# Side-chain preferences of a nanobody directed at a molybdopterin synthase subunit

The target is the sulfur carrier subunit of molybdopterin synthase from Bacteroidota, or possibly one domain of it. Its site combines hydrophobic strand residues with polar and charged loops.

Target sequence: MGINVLLFGQVADITGKDILKIPVVKNTNELNQLLEKTYPALKSIKYSIAVNKKVIQENTALHNEDTVAILPPFSGG

Starting nanobody (VHH) sequence: QLQLVESGGGLVQAGGSMRLSCAASRNITDYLKGWHRQAPGKQRELVAKIFKWVILYADSVKGRFTISRDNTKNTVYLQMNSLKVEDTAVYYCAALSPDTEVYYWGQGTQVTVSS

In silico complex, binder last:
Amino acid sequence: MGINVLLFGQVADITGKDILKIPVVKNTNELNQLLEKTYPALKSIKYSIAVNKKVIQENTALHNEDTVAILPPFSGG
Amino acid sequence: QLQLVESGGGLVQAGGSMRLSCAASRNITDYLKGWHRQAPGKQRELVAKIFKWVILYADSVKGRFTISRDNTKNTVYLQMNSLKVEDTAVYYCAALSPDTEVYYWGQGTQVTVSS
Repeated sequence: MGINVLLFGQVADITGKDILKIPVVKNTNELNQLLEKTYPALKSIKYSIAVNKKVIQENTALHNEDTVAILPPFSGG
Repeated sequence: QLQLVESGGGLVQAGGSMRLSCAASRNITDYLKGWHRQAPGKQRELVAKIFKWVILYADSVKGRFTISRDNTKNTVYLQMNSLKVEDTAVYYCAALSPDTEVYYWGQGTQVTVSS
């Protein structure tokens, strides 16, 4: 139960994780808040959140067992 | 314990194709699955990884390699096309459980690309 969070590049370096499973949060704003509370160094970089293969442009609902990707500013893939 | 066994490696000429398989001893649907490689004298590097809808490739293989999986067979694949001599390496299958954060590695399979 929870949200699967994949971490890439600088984001993975800061957290020391390739993937996290976190408690269910209602939306990407709450996800953002939880990540930055847990890993304060993330506040200093401009990462993007992708849901359903798309980088989000606005607060997006999340559901149990959703997968999101946290992308650093210069993710070369 | 999770065991991973790679197969499909061998000798291939540059420009050729090869498909690697990785059989898991149990269900890995919810694992972060991937392929890594280690060339002589170099550090092990990521080649590709897959989890649900997320797929990532190293820049050096993008457009030439394709990672896939069959969750019903507990198997991960790496299709390698347009092979180059610099793709010569031991290729390792990896699986990471997000729940336990334990990495599992296969024994590796040798891929040798000759010019």

Numbering is sequential along each chain and follows no antibody scheme. The target's strands contribute L6, F8, I19 and T67, among others, while its loops supply K17, D18, N52 and K53.

None of these nanobodies has been made or assayed, and all structures and binding effects are computed. Each round applies one or more replacements to the baseline, the best design so far, which changes only when a variant outranks it.

## Round 1: L32→F and E101→R

In the binder, L32 of CDR1 rests on target I19, and E101 of CDR3 forms a salt bridge with target K17. Replacing both is predicted to weaken binding greatly, and no reliable pose emerges. Crowding by phenylalanine or repulsion between arginine and target K17 could be responsible.

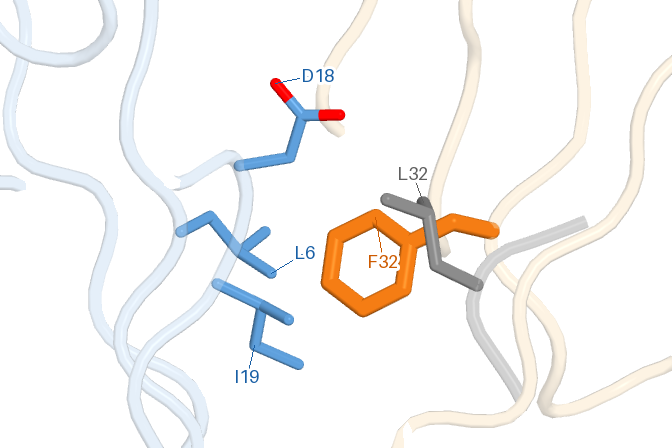
L32→F beside target L6, D18 and I19, with the old side chain gray, the new one orange and target residues blue. Throughout, dashed lines are the polar contacts of just the one model drawn; the text goes by what most predictions agree on, which may be fewer bonds.

## Round 2: L32→I

Isoleucine replaces the leucine lying against target I19. The variant comes out far behind in the prediction and cannot be placed with confidence. Since the two residues are isomers, shape probably matters beyond hydrophobicity.

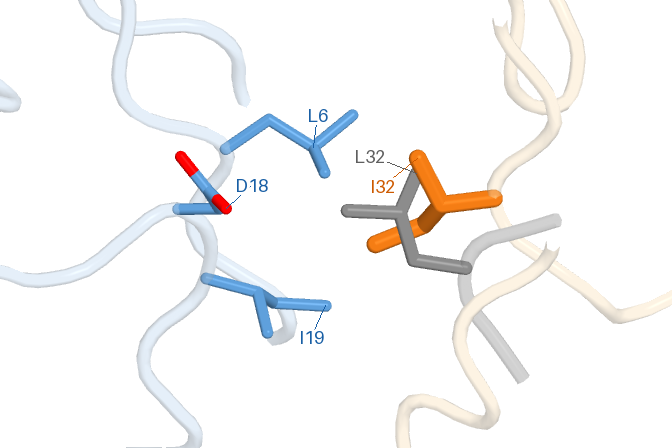
L32→I with target L6, D18 and I19.

## Round 3: L32→V

The same leucine, in contact with target I19, is shortened to valine. This design is predicted to bind worse. Valine only grazes that residue, suggesting that it lacks the necessary reach.

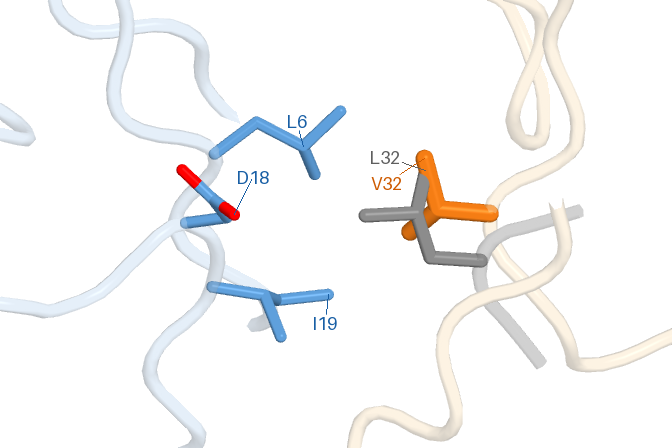
L32→V near target L6, D18 and I19.

## Round 4: W53→Y

W53 of CDR2 lies across target A50, V51, N52, K53, T67 and V68, and hydrogen-bonds to the T67 backbone. Tyrosine here is predicted to be deleterious. It touches only target N52 and K53, and a hydrogen bond to N52 apparently cannot make up for the indole's broad coverage.

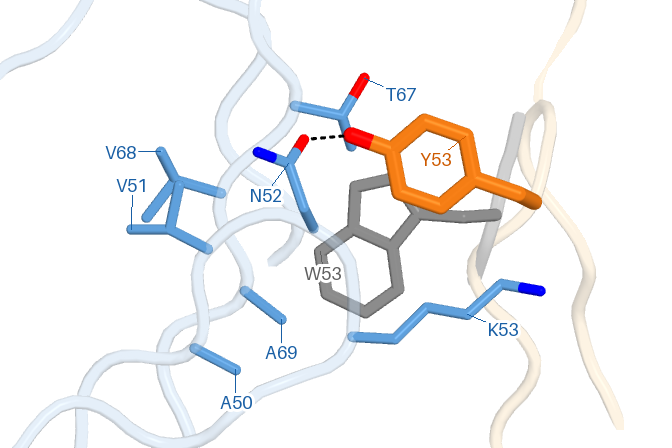
W53→Y amid target A50 to K53 and T67 to A69.

## Round 5: W53→T

Threonine replaces the tryptophan spanning the target's N52 loop and T67 strand. By the model, the variant is less likely to bind. Threonine scarcely reaches target K53, and new contacts made by binder L32, V54 and L56 seem insufficient compensation.

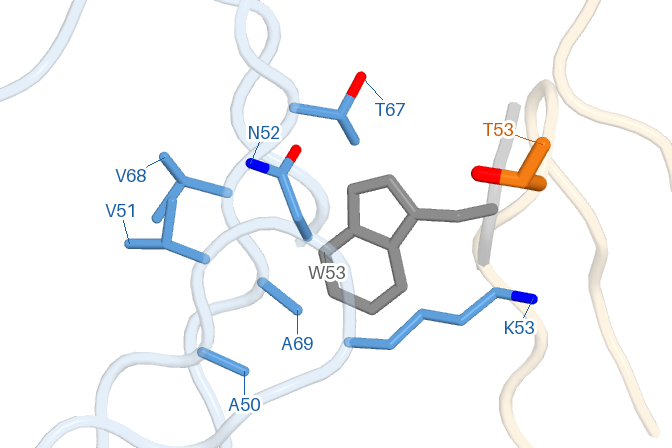
W53→T with target A50 to K53 and T67 to A69.

## Round 6: F51→P

F51 of CDR2, which covers target N4, L6, I19 and T67, becomes proline. Predicted binding is far weaker, with no dependable pose. Proline removes the aromatic surface and may also distort the loop carrying binder W53.

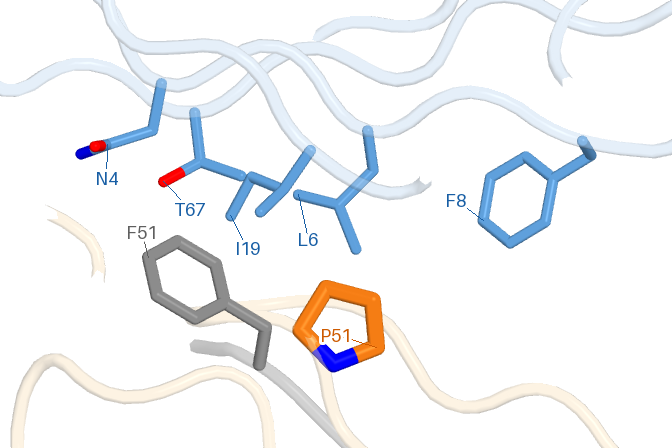
F51→P laid onto the baseline pose, with target N4, L6, F8, I19 and T67.

## Round 7: L56→Y and E101→Q

L56 of CDR2 touches target F8 and G77, while binder E101 pairs with target K17. The double replacement comes out ahead in the prediction and becomes the baseline. Y56 retains the contact with target F8, and Q101 exchanges the salt bridge for a hydrogen bond to the backbone of target I19. Aromatic packing, the new bond or both may explain the gain.

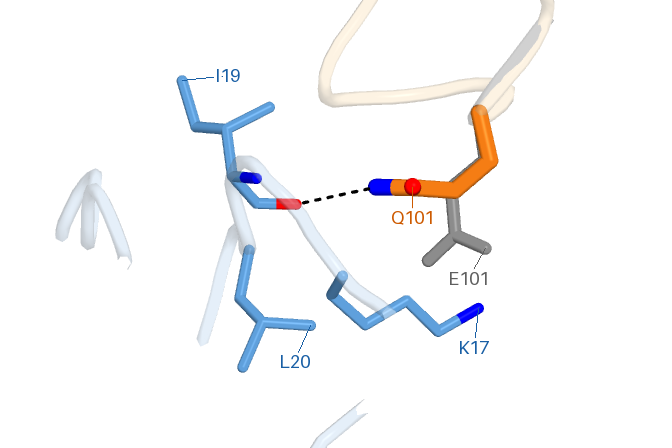
E101→Q beside target K17, I19 and L20.

## Round 8: K49→F and D99→M

K49 of CDR2 now touches target F8, hydrogen-bonds to the target L7 backbone and pairs with target D18. D99 of CDR3 pairs with target K21. Making both hydrophobic is predicted to be strongly deleterious. No trustworthy pose remains, plausibly because neither new residue can form a salt bridge.

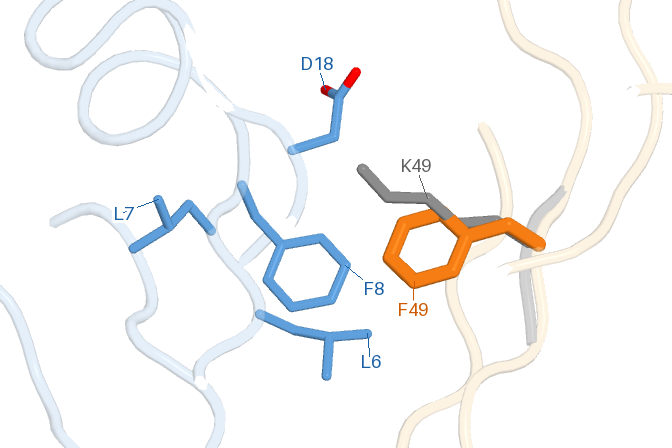
K49→F superimposed on the baseline pose, with target L6, L7, F8 and D18.

## Round 9: V54→Q

V54 of CDR2 sits against target L6, F8 and A69. With glutamine there, the nanobody is predicted to bind much worse. The new side chain keeps target L6 but otherwise meets N52, K53 and T67, while binder W53 loses target A50 and V51. A longer, polar residue seems to suit this hydrophobic patch poorly and to disturb its neighbour.

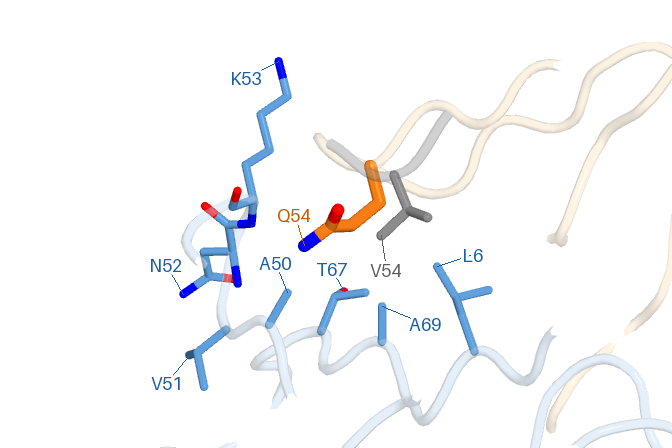
V54→Q among target L6, N52, K53, T67 and A69.

## Round 10: P98→N

Asparagine replaces P98 of CDR3, which leans on target I19. The change is predicted to be neutral and is not retained. N98 touches target I19 and K21 and hydrogen-bonds to target N4 and the K21 backbone. These bonds may merely offset the cost of desolvation and lost rigidity.

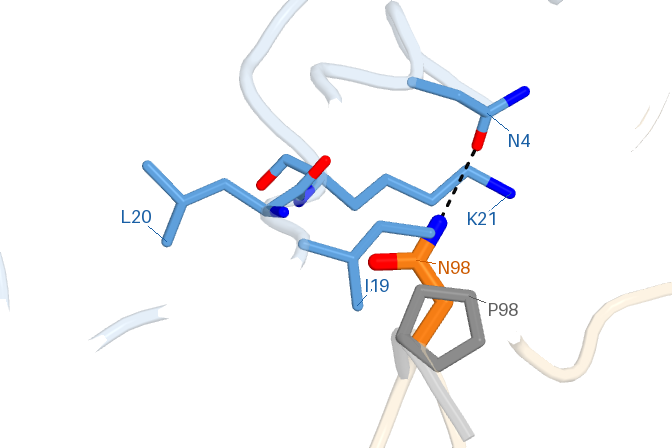
P98→N with target N4, I19, L20 and K21.

## Round 11: Y103→L

Y103 of CDR3 hydrogen-bonds to target D18. Leucine in its place is predicted to strengthen binding and is carried forward. L103 has no persistent contact with the target, so the contacts do not explain the improvement.

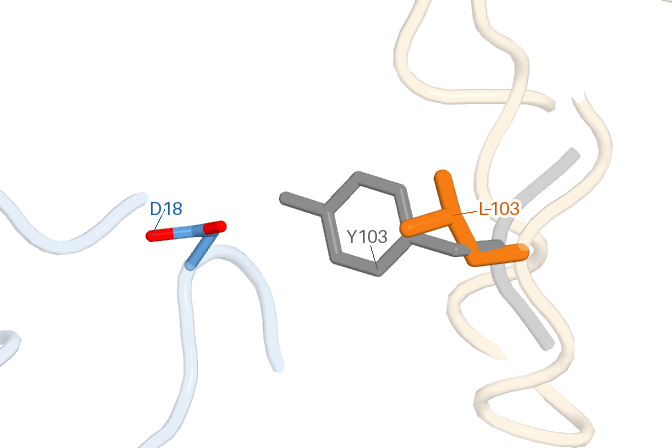
Y103→L and target D18.

## Round 12: L32→V and Q101→S

Binder L32 now touches target D18 and I19, and Q101 bonds to the backbone of target I19. Shortening both leaves the variant far behind in the prediction, without a reliable pose. Valine alone is unfavorable in round 3, and serine may add to the loss by falling short of the backbone.

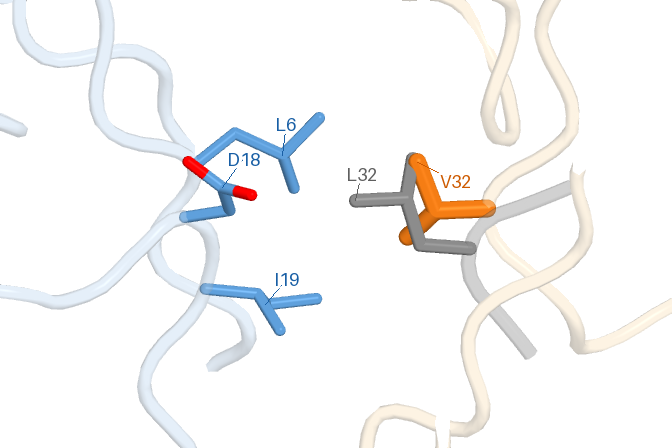
L32→V alongside target L6, D18 and I19.

## Round 13: W53→Y

Tyrosine again replaces W53, which still spans the target's N52 loop and T67 strand. On this baseline it is predicted to weaken binding sharply. Y53 meets only target K53, through packing and a backbone hydrogen bond, while binder K52 loses target T67 and V54 loses target F8. The tryptophan may therefore help position its neighbours.

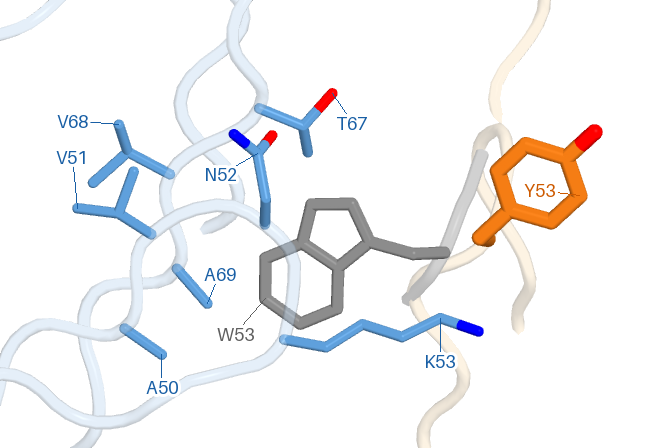
W53→Y beside target A50 to K53 and T67 to A69.

## Round 14: K49→Y and L96→Y

Binder K49 contacts target F8 and pairs with target D18, while L96 of CDR3 rests on target I19. With tyrosine at both positions, the design is much less likely to bind, by the model. Its placement is uncertain, and either the lost charge or the added bulk could be the cause.

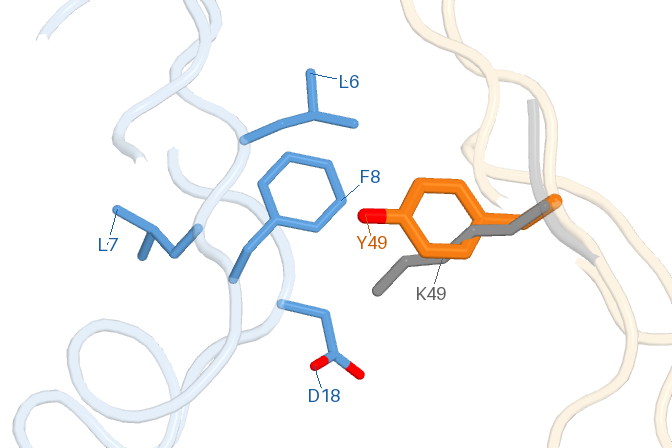
K49→Y overlaid on the baseline pose, with target L6, L7, F8 and D18.

## Round 15: K52→D

K52 of CDR2 lies against target T67. Aspartate here is predicted to be beneficial and joins the baseline. D52 keeps the contact and adds a hydrogen bond to the threonine, a plausible source of the gain. Elsewhere, binder Q101 reaches target K17, and binder D30 approaches the like-charged target E65.

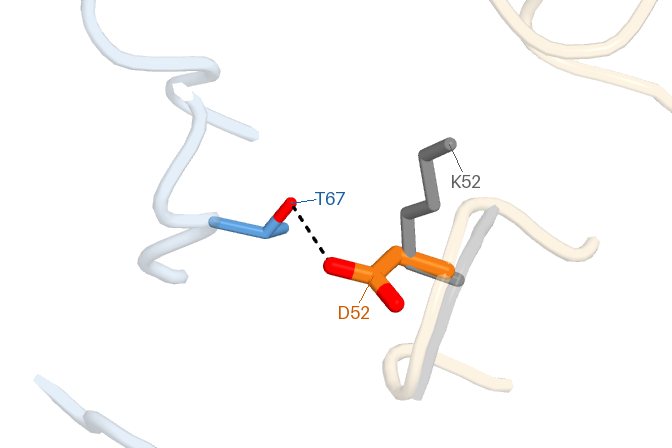
K52→D next to target T67.

## Round 16: V54→H

Histidine replaces binder V54, which touches target L6 and F8. The variant is predicted to bind far worse. H54 meets target L6 and T67, while binder W53 loses target V68 and its bond to the T67 backbone. As with glutamine, a larger polar residue appears to unseat the tryptophan.

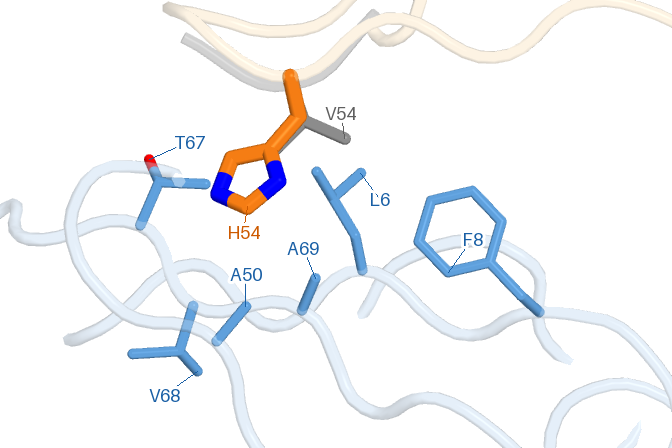
V54→H among target L6, F8, T67 and V68.

## Round 17: L32→Y

Binder L32, against target D18 and I19, becomes tyrosine. The design comes out behind in the prediction. Y32 keeps both contacts and adds target L6, so contacts alone do not account for the loss.

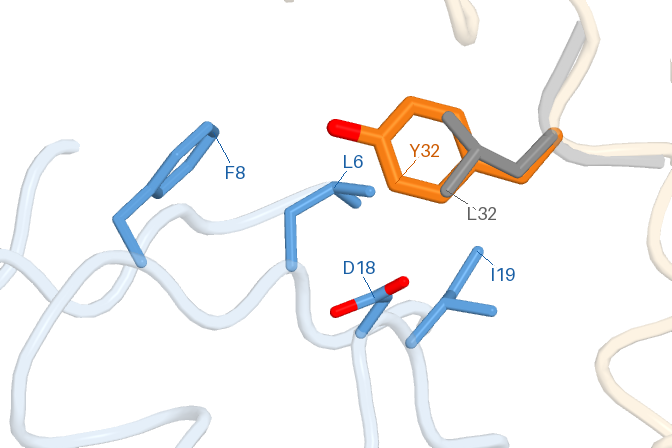
L32→Y with target L6, F8, D18 and I19.

## Round 18: D52→K and S97→D

Binder D52 hydrogen-bonds to target T67, whereas S97 of CDR3 has no lasting target contact. Together the replacements are predicted to weaken binding. K52 touches the threonine without bonding to it, and D97 finds no steady partner. Reversing round 15 could suffice to explain this, leaving the effect of D97 unresolved.

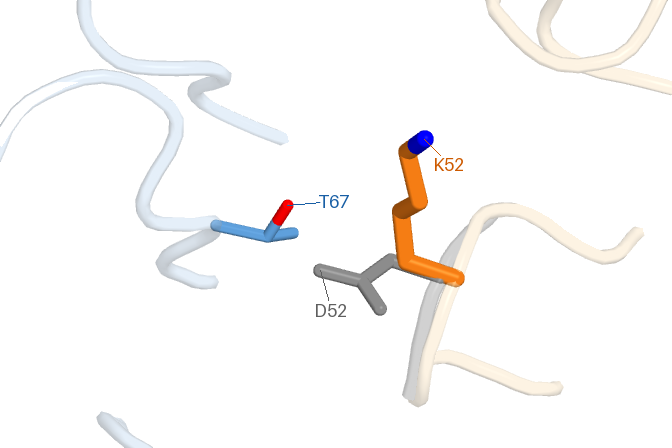
D52→K beside target T67.

## Round 19: L32→R and Y56→L

Binder L32 contacts target D18 and I19, and Y56 lies on target F8. The paired replacement is predicted to be highly deleterious. R32 gains a salt bridge and a backbone hydrogen bond with target D18, but L56 only brushes target F8, and binder W53 loses target V68. Poorer packing may outweigh the polar gains, although neither replacement can be blamed alone.

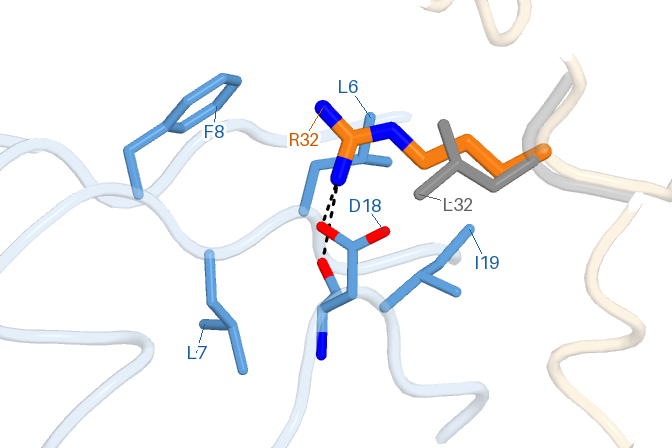
L32→R near target L6, F8, D18 and I19.

## The final design and what the target favors

The best design is the baseline from round 15, carrying K52→D, L56→Y, E101→Q and Y103→L. It is predicted to bind far better than the start, and its interface is modelled with confidence.

Final sequence: QLQLVESGGGLVQAGGSMRLSCAASRNITDYLKGWHRQAPGKQRELVAKIFDWVIYYADSVKGRFTISRDNTKNTVYLQMNSLKVEDTAVYYCAALSPDTQVLYWGQGTQVTVSS

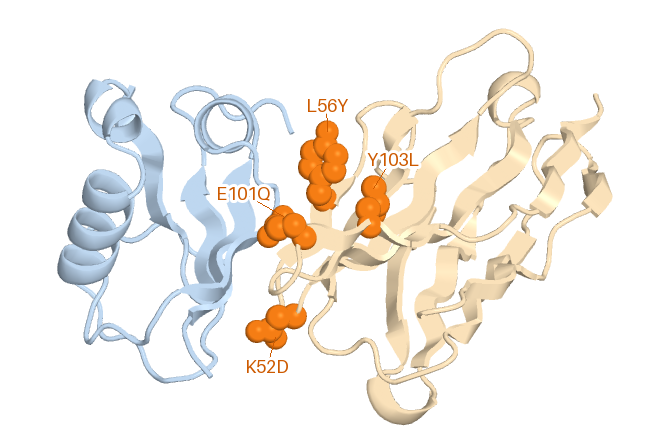
The final complex, with the target pale blue, the binder pale orange and side chains that differ from the start as orange spheres.

The predictions favor an interface carried largely by CDR2. Binder F51 lays an aromatic ring across the target's strands, W53 spans the N52 loop and T67 strand, and the small, nonpolar V54 fits against target L6 and F8. At binder position 52, an aspartate that hydrogen-bonds to target T67 is preferred to lysine.

Target I19 is a second focus, contacted by binder L32, L96 and P98. Leucine outranks every alternative tried at position 32, whereas position 98 tolerates asparagine. Binder Y56, on target F8, and Q101, bonded to the target I19 backbone, are favored as a pair. Leucine is preferred to tyrosine at binder position 103, for reasons the contacts leave open.

The predictions disfavor proline at binder position 51, smaller residues at 53 and larger polar ones at 54. Keeping binder K49, L96 and D99 is prudent, although they are replaced only in combination. Additional polar bonds do not guarantee a predicted gain, and appear most useful when the hydrophobic packing stays intact.